Client: What are the two sequences?

Consultant: The target is a PiggyBac transposable element-derived protein domain-containing protein from Ostreidae, possibly a single domain of it: MDKLESLANTIGGTSGAGQLDRGNGKIVNWSFKGQLMGFEWKYIGICVDQATGETATAVKQSRAGSIEHSMRDLFQRLAARNAL

The starting binder is an antibody Fv: VH: EVQLVESGAEVKKPGASVKVSCKASGYTFTSYNLHWVRQAPGQRLEWMGWIDPDDGDTKYSQKFQDRVTITRDTSASTAYMELSSLRSEDTAIYYCARLNLVEEEDGGYEVKKLKSYWGQGTLVTVSS VL: QSALTQPASVSGSPGQSITISCTGTSSDFGNYVSISWFQQHPGKAPKLMLYDVSKRPSGVSSRFSGSKSGNTASLTISGLQAEDEADYYCSSFNEDNILVFGGGTKLTVL

Structure prediction before any mutation:
């Protein structure tokens, strides 16, 4: 999603957070935090759906990647319980 | 045993492109990033970029970003580095490398230790 | 990207300790999240000796130690041995895993 990539690029730094309206005023809280894991710096992305409390995480090399993958997993969880 | 095996030496003319391959074995290819580093004769190491083989995400050195493309083929467990618009100063040995934590047993206990694995290097010669 | 500054060469006798310095700008070191050191013998690929300033990978002798103060990292080799004769490179990386290498130091064991 263009919005997620743009937000991640704008924030920068080792941590960040924000929101996404997934439609009809339903809000997902997203965040990322950088962490050194061995020789590589990685980002832990977390997405939480306000309406359902569903949560997903992803660990990726980029801020945008951590948010995108955690959000994709979150939507798969919401779909599985018919809560989109 | 973890191995990174690079393609053979190349001789190129200025203005051409080169594509160096790095075939990984002995581990799950998509689990660890690969770096590309070059070294001209008698010169320091230069980082070119990395790839996350899981999703193909990349980051490039600002020096090379206009000329380098790093890709992978997960079915072949192989990463590629392509450098275009070659110049004589691109004559160098090109390495791929994996620098990640691995689990090892030490005295009957499982511990995580950082290891480095490097390809044998690929000499690319650019001459007129 | 910038380069880190290392002395071109250092030398020592067997059994001595030597220290190799690695200095970056405040811009380089203000953005880094780890410092590492590589050993390279002629014709060989580099070998990781230290990461995260002072941590040793499996199989690296405790004779190799590292430290950092301000914008200068240091590699110390104690009990110098003939096989320690090699080129040594420091490196740093930032929160995007962009690596910067030093110019390298040739260590000669006399």
């Amino acid at each position: 999603m263009d919005k997620l990539e743009s937000l991640a690029n704008t924030i920068g730094g080792t941590s960040g957070a924000g929101q996404l309206d997934r439609g009809n005023g339903k809000i997902v809280n997203w965040s990322f935090k950088g962490q050194l894991m061995g020789f590589e710096w990685k980002y832990i992305g977390i997405c939480v759906d306000q309406a359902t409390g569903e949560t997903a995480t992803a660990v990726k090399q980029s801020r945008a990647g951590s948010i995108e993958h955690s959000m994709r997993d979150l939507f798969q969880r919401l779909a599985a319980r018919n809560a989109l | 045993e973890v191995q990174l095996v690079e393609s053979g030496a190349e001789v190129k003319k200025p203005g051409a492109s080169v594509k160096v391959s790095c075939k990984a074995s002995g581990y799950t290819f998509t689990s660890y990033n690969l770096h590309w580093v070059r070294q001209a004769p008698g010169q320091r190491l230069e980082w070119m970029g990395w790839i996350d083989p899981d999703d193909g995400d990349t980051k490039y050195s600002q020096k090379f970003q206009d000329r380098v493309t790093i890709t992978r083929d997960t079915s072949a467990s192989t990463a590629y580095m392509e450098l275009s618009s070659l110049r004589s100063e691109d004559t160098a040995i090109y390495y791929c490398a994996r620098l990640n934590l691995v689990e090892e047993e030490d005295g009957g206990y499982e511990v995580k230790k950082l290891k480095s694995y490097w390809g044998q290097g690929t000499l690319v010669t650019v001459s007129s | 990207q910038s380069a880190l500054t290392q002395p071109a060469s250092v030398s020592g006798s067997p059994g001595q300790s030597i220290t190799i310095s690695c200095t970056g700008t405040s811009s380089d070191f203000g953005n880094y999240v780890s410092i590492s050191w590589f050993q390279q013998h002629p014709g060989k690929a580099p070998k990781l000796m230290l990461y995260d300033v002072s941590k040793r990978p499996s199989g690296v002798s405790s004779r190799f130690s590292g430290s950092k103060s301000g914008n200068t990292a240091s590699l110390t080799i104690s009990g110098l041995q003939a096989e320690d004769e090699a080129d040594y490179y420091c490196s740093s990386f930032n929160e995007d895993n962009i690596l910067v290498f030093g110019g390298g130091t040739k260590l000669t064991v006399l």

Client: Where is the site?

Consultant: It spans the target's strand residues Leu36, Met37, Glu40, Trp41, Lys42, Tyr43 and Lys60, loop residues Gly13, Thr14, Gly38, Phe39, Gln61 and Ser62, and helical Arg63 and His69. Binder residues carry H: or L: for the heavy or light chain, numbered sequentially along each, and residues without a prefix are the target's. All structures and outcomes here are computed predictions, and none comes from an assay. The starting Fv has no reliable placement on the target.

Client: Round 1 combines H:D55Y in CDR-H2, L:S36F in CDR-L1 and L:F93M in CDR-L3. What happens?

Consultant: The variant ranks about level with the start, which remains the current lead. The mutations add two aromatic rings and swap another for a flexible chain, but neither design settles into a pose, so there are no contacts to compare.

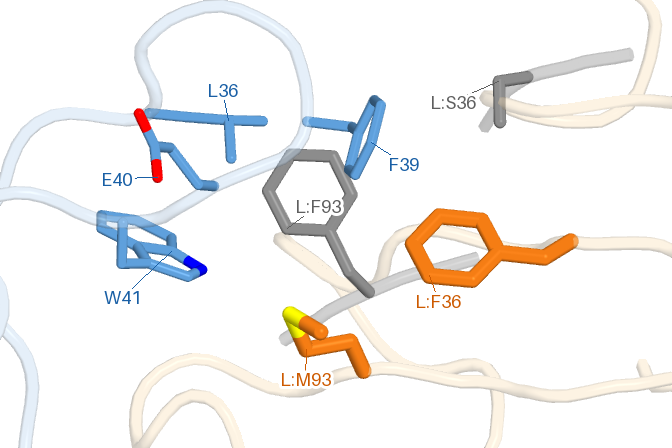
L:F93M and L:S36F near target Leu36, Phe39, Glu40 and Trp41, with old side chains gray, new ones orange and target residues blue. Each close-up shows one of several predicted models, with close polar atoms joined by dashes; the description keeps to bonds found in a majority of the models.

Client: What about L:D96T, in CDR-L3?

Consultant: It is expected to make little difference and is not kept. Threonine removes a negative charge, but with the binding mode still undefined, this says little about what the position needs.

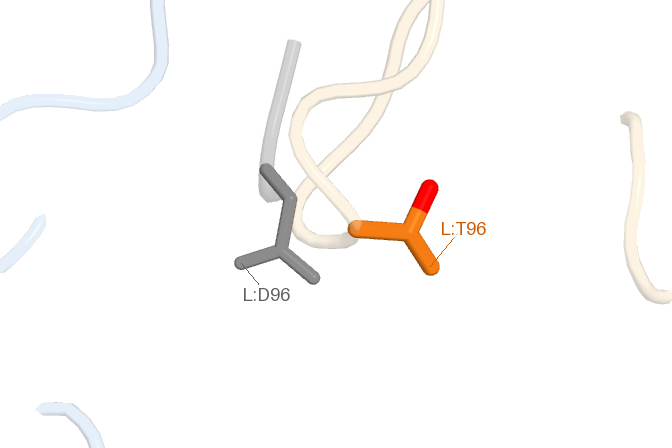
L:D96T, with the old binder overlaid on the new pose and no target residue near enough to show.

Client: Round 3 brings H:N33R in CDR-H1, H:L99I in CDR-H3 and L:N97L in CDR-L3. How does it fare?

Consultant: It is a poorer predicted binder, so the start stays. One small amide becomes a long cation, another becomes a hydrophobe, and a leucine changes its branching. With no dependable pose before or after, contacts cannot explain the decline or pin it on one mutation.

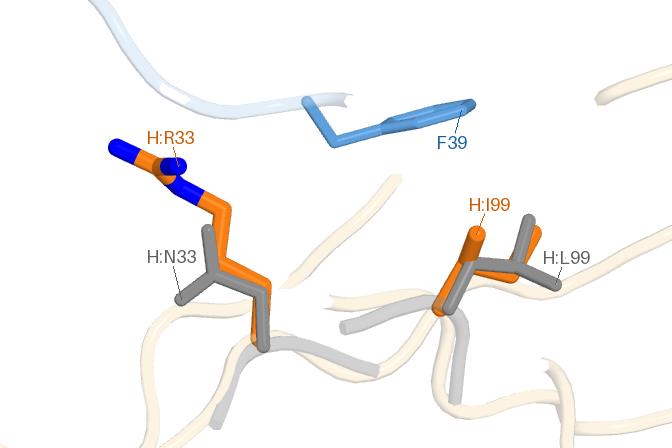
H:N33R and H:L99I with target Phe39, the old binder overlaid on the new pose.

Client: And H:L101F in CDR-H3, with L:F93V and L:L99F in CDR-L3?

Consultant: That design ranks far better and becomes the current lead. A well-defined pose appears, in which H:Phe101 rests against Met37 and Gly38, L:Phe99 lies against Phe39, and L:Val93 grazes Phe39 and Trp41. Shrinking one light-chain residue while enlarging the other may shape a better hydrophobic seat for Phe39, though the credit belongs to the set.

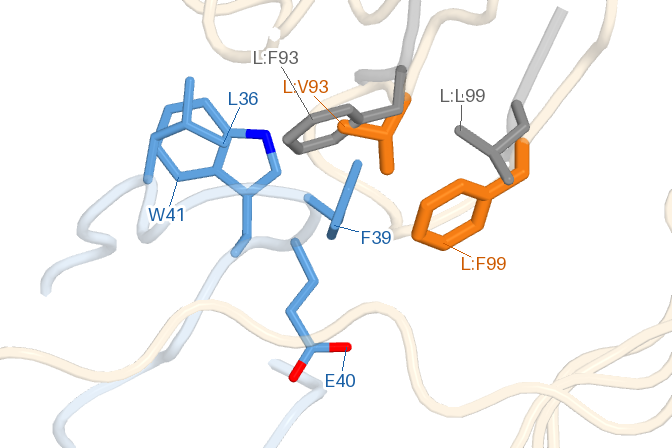
L:F93V and L:L99F with target Leu36, Phe39, Glu40 and Trp41.

Client: What does H:E103A do in CDR-H3?

Consultant: It ranks much the same and is set aside. Neither glutamate nor alanine holds a lasting contact with the target, so the charge seems dispensable. Elsewhere H:Asn100 now meets Glu40 and H:Tyr109 meets Met37, with no evident benefit.

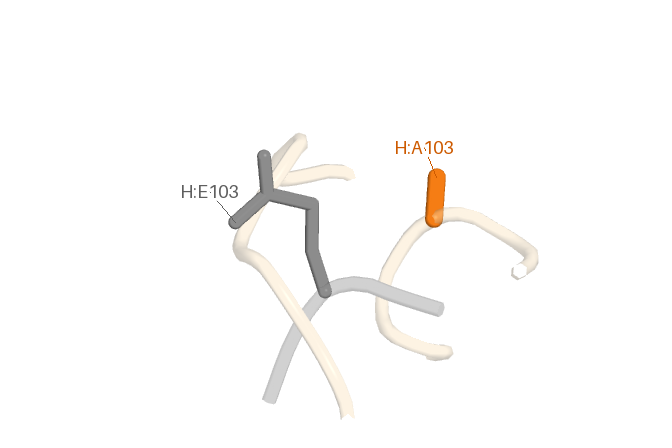
H:E103A, with the old binder overlaid on the new pose and no target residue within drawing range.

Client: Round 6 is L:N97Q, in CDR-L3. What is the prediction?

Consultant: It is expected to hurt badly, and the current lead stands. L:Asn97 nestles against Glu40 and Trp41 and hydrogen-bonds to the backbone of Trp41 and Gln61. With glutamine, the Fv has no reliable pose. Backbone partners have little freedom to move, so an extra methylene probably carries the amide past them.

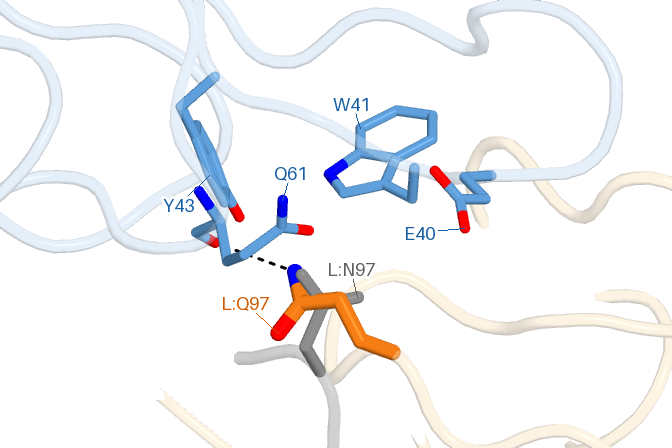
L:N97Q with target Glu40, Trp41, Tyr43 and Gln61.

Client: And its neighbor, L:D96Q?

Consultant: This is computed to be strongly unfavorable, so aspartate stays. L:Asp96 forms a salt bridge with Arg63, which neutral glutamine cannot reproduce, and the pose becomes uncertain. The charge pair likely helps anchor the loop. Threonine may have been harmless in round 2 because there was no settled interface to lose.

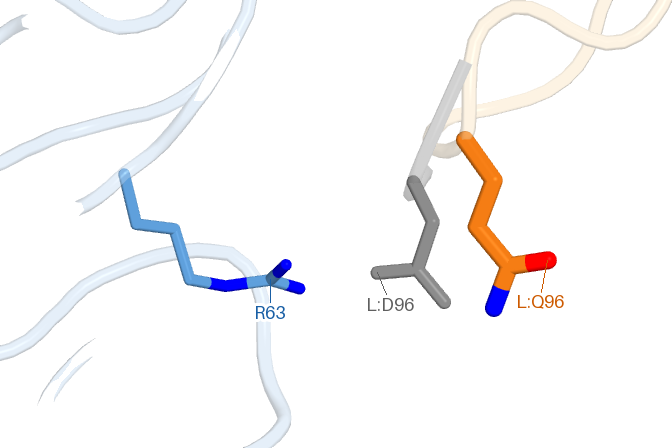
L:D96Q with target Arg63.

Client: What about L:Y51G, in the framework?

Consultant: It ranks worse and is dropped. L:Tyr51 only brushes Gly38, and glycine makes no stable contact. A hydrogen bond from the backbone of L:Tyr32 to Trp41 also disappears, which suggests that the ring supports the surrounding loops beyond its own small contact.

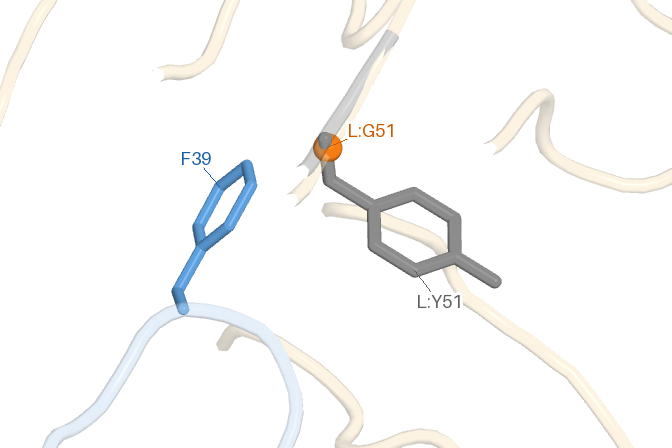
L:Y51G with target Phe39, the old binder overlaid on the new pose.

Client: Round 9 tries H:N33T in CDR-H1. How does it compare?

Consultant: It is a better predicted binder and takes over as the current lead. H:Asn33 hydrogen-bonds to Glu40 and leans on Gln61, whereas H:Thr33 hydrogen-bonds to Gln61 instead. The compact, branched side chain may fit this spot more comfortably, though the contacts alone do not show why the exchange pays.

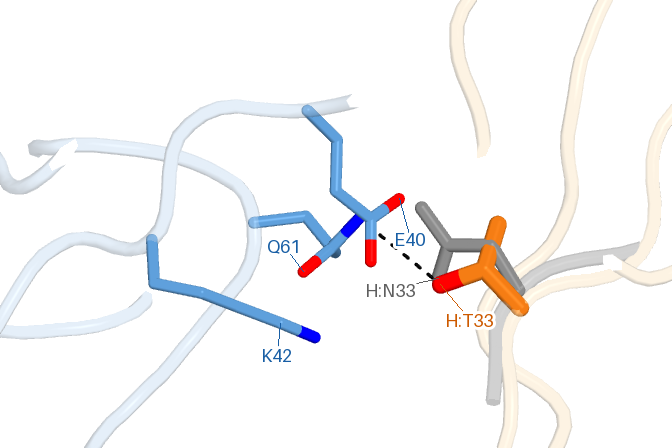
H:N33T with target Glu40, Lys42 and Gln61.

Client: What follows from H:D52N, in CDR-H2?

Consultant: The variant ranks far worse and is discarded. H:Asp52 makes a salt bridge with Lys60 and sits against Gln61, and with asparagine no clear pose remains. The two side chains have nearly the same shape, so the lost negative charge is the likely cause.

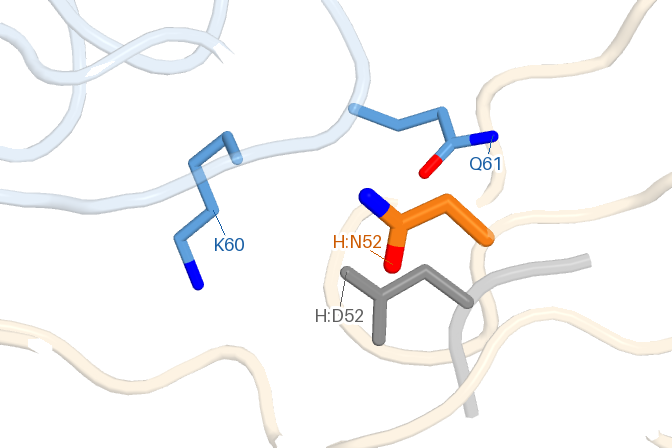
H:D52N with target Lys60 and Gln61.

Client: Round 11 joins H:D52E with H:L99I and H:F101L in CDR-H3. What comes of it?

Consultant: Together they are expected to help, and this becomes the current lead. H:Glu52 keeps the Lys60 salt bridge and the Gln61 contact, while adding packing against Lys60 and a hydrogen bond to the Gln61 backbone. H:Ile99 covers Phe39 as leucine did. H:Leu101, the starting residue restored, meets Met37 and Gly38 as phenylalanine did, so that ring is not essential. H:Thr33 gains packing against Gln61, while L:Glu95 loses touch with Gly13. Glutamate's longer reach is a plausible reason for the gain, but no variant isolates it.

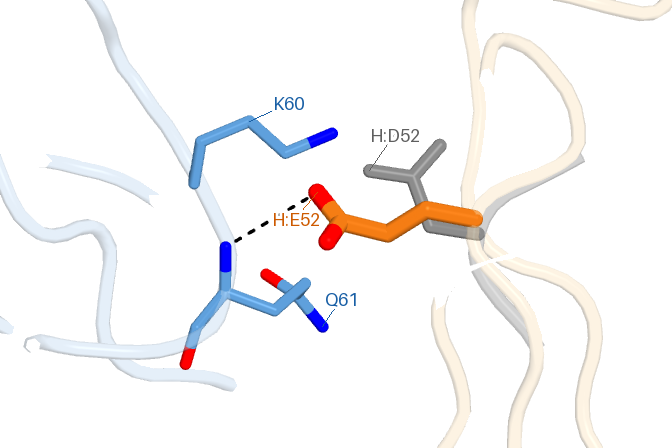
H:D52E with target Lys60 and Gln61.

Client: What about L:E95F, in CDR-L3?

Consultant: Predicted binding is essentially unchanged, so glutamate stays. Both residues lie against Thr14 and Trp41 and hydrogen-bond through their backbone to Tyr43, but phenylalanine gives up the salt bridge and backbone hydrogen bond to Arg63.

Elsewhere, H:His35 gains a hydrogen bond to Glu40, L:Val33 reaches Trp41 and L:Asp52 reaches Leu36. Lost are the hydrogen bonds from H:Thr33 to Gln61 and from L:Ser34 to the Gly38 backbone, along with the contact between L:Val93 and Trp41. These shifts may roughly cancel.

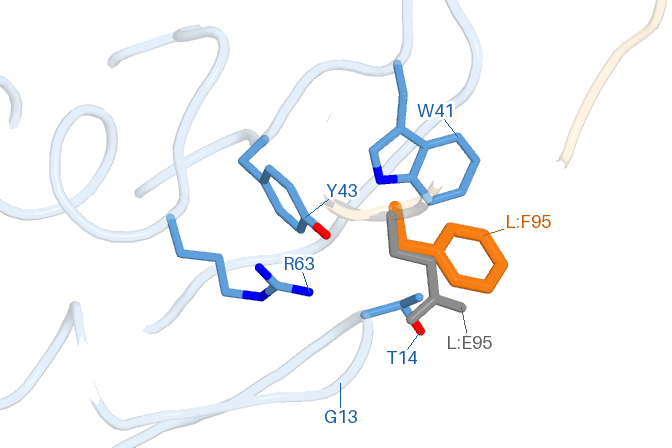
L:E95F with target Gly13, Thr14, Trp41, Tyr43 and Arg63.

Client: And L:E95F together with H:S116D in CDR-H3 and L:P57L in CDR-L2?

Consultant: This also ranks about even with the current lead and is not carried forward. Neither added position engages the target consistently, before or after mutation. L:Phe95 brings the same gains and losses as it does alone, so the extra mutations appear to be bystanders.

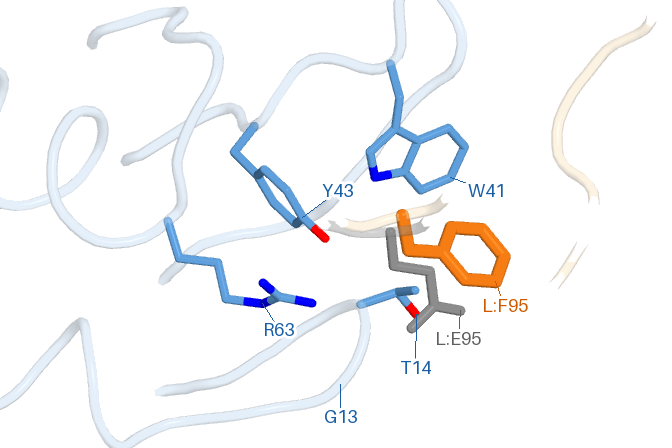
L:E95F in the combined variant, with target Gly13, Thr14, Trp41, Tyr43 and Arg63.

Client: Round 14 is L:G30E, in CDR-L1. What does it do?

Consultant: It is computed to be roughly neutral, and glycine stays. Neither residue has a persistent target contact. The salt bridge between L:Glu95 and Arg63 drops out, another sign that this pairing matters less than the one made by L:Asp96.

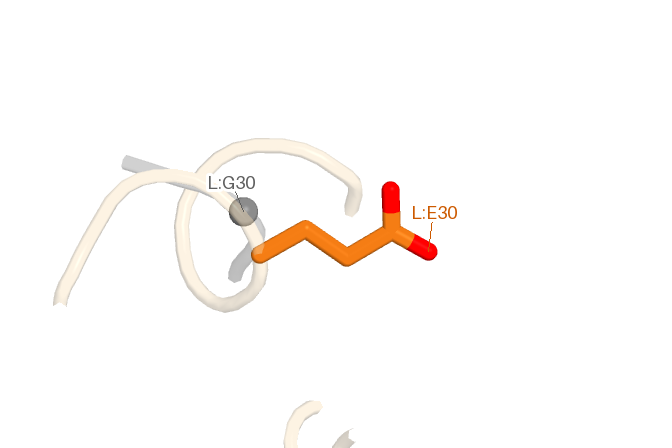
L:G30E, with the old binder overlaid on the new pose and no target residue close enough to appear.

Client: What about H:D54H in CDR-H2, H:N100R in CDR-H3 and L:Y51W in the framework?

Consultant: That is a far poorer predicted binder, and the current lead holds. Beforehand, H:Asp54 forms a salt bridge with Lys60, H:Asn100 lightly touches Glu40, and L:Tyr51 rests on Gly38. Afterward the Fv cannot be placed with confidence. Losing an acid beside Lys60 could be responsible, as could crowding by arginine or tryptophan, and this round cannot separate them.

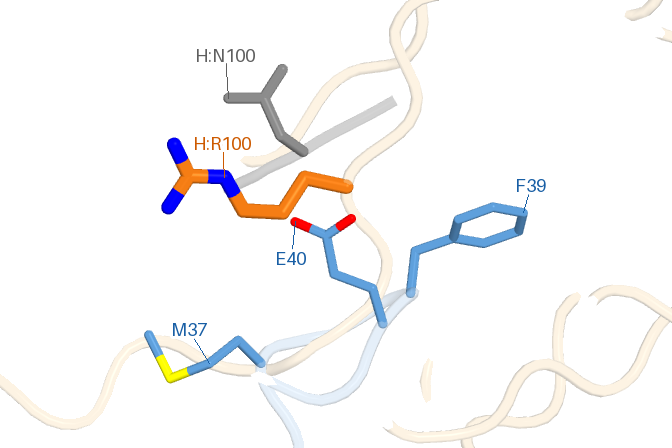
H:N100R with target Met37, Phe39 and Glu40, the variant overlaid on the earlier design's pose.

Client: And H:T33Q, in CDR-H1?

Consultant: It is expected to hurt, so threonine stays. Glutamine preserves the hydrogen bond and packing with Gln61 and adds a hydrogen bond to Glu40, but H:Glu52 no longer packs against Lys60. The longer side chain may disturb its neighbor. Asparagine also reaches Glu40 and also ranks below threonine, so that bond does not appear to be worth the larger residue.

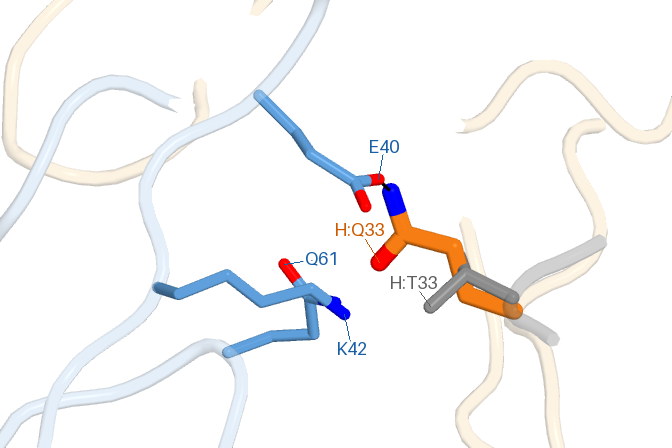
H:T33Q with target Glu40, Lys42 and Gln61.

Client: Which design is best overall?

Consultant: It is the one from round 11: VH: EVQLVESGAEVKKPGASVKVSCKASGYTFTSYTLHWVRQAPGQRLEWMGWIEPDDGDTKYSQKFQDRVTITRDTSASTAYMELSSLRSEDTAIYYCARINLVEEEDGGYEVKKLKSYWGQGTLVTVSS VL: QSALTQPASVSGSPGQSITISCTGTSSDFGNYVSISWFQQHPGKAPKLMLYDVSKRPSGVSSRFSGSKSGNTASLTISGLQAEDEADYYCSSVNEDNIFVFGGGTKLTVL

It carries H:N33T, H:D52E, H:L99I, L:F93V and L:L99F, ranks far better than the start, and has a confidently predicted interface.

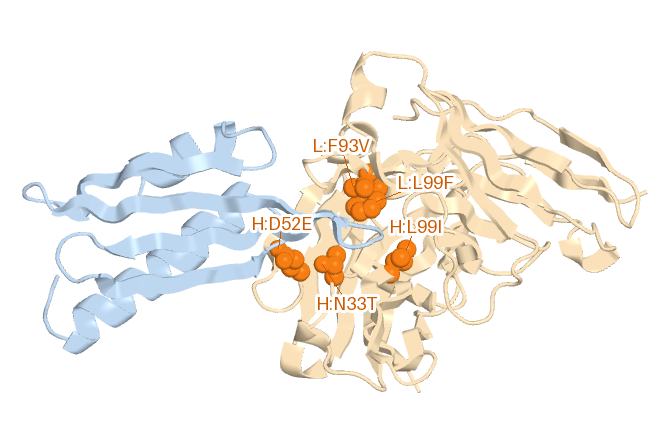
The whole final complex, with the target pale blue, the binder pale orange and side chains that differ from the start as orange spheres.

Client: So what does this target want from a binder?

Consultant: The predictions favor a largely hydrophobic seat for Phe39, built from H:Ile99, H:Leu114, H:His35, L:Phe99, L:Phe38 and L:Ser36. Beside it, a compact L:Val93 meets Trp41, leucine or phenylalanine at H:101 covers Met37 and Gly38, and L:Tyr51 rests on Gly38.

Around that core they favor acids facing the target's basic residues: H:Glu52, H:Asp54 and H:Asp55 at Lys60, with H:Asp55 also bonding to His69, and L:Asp96 at Arg63. Short polar side chains suit the spots near Gln61, namely H:Thr33 and L:Asn97, which also bonds to the Trp41 backbone. L:95 tolerates either an acid or an aromatic ring.

They argue against neutralizing H:52 or L:96, lengthening H:33 or L:97 to glutamine, and stripping the ring from L:51. The mutations at H:103, H:116, L:30 and L:57, which lack lasting target contacts, offer no predicted gain.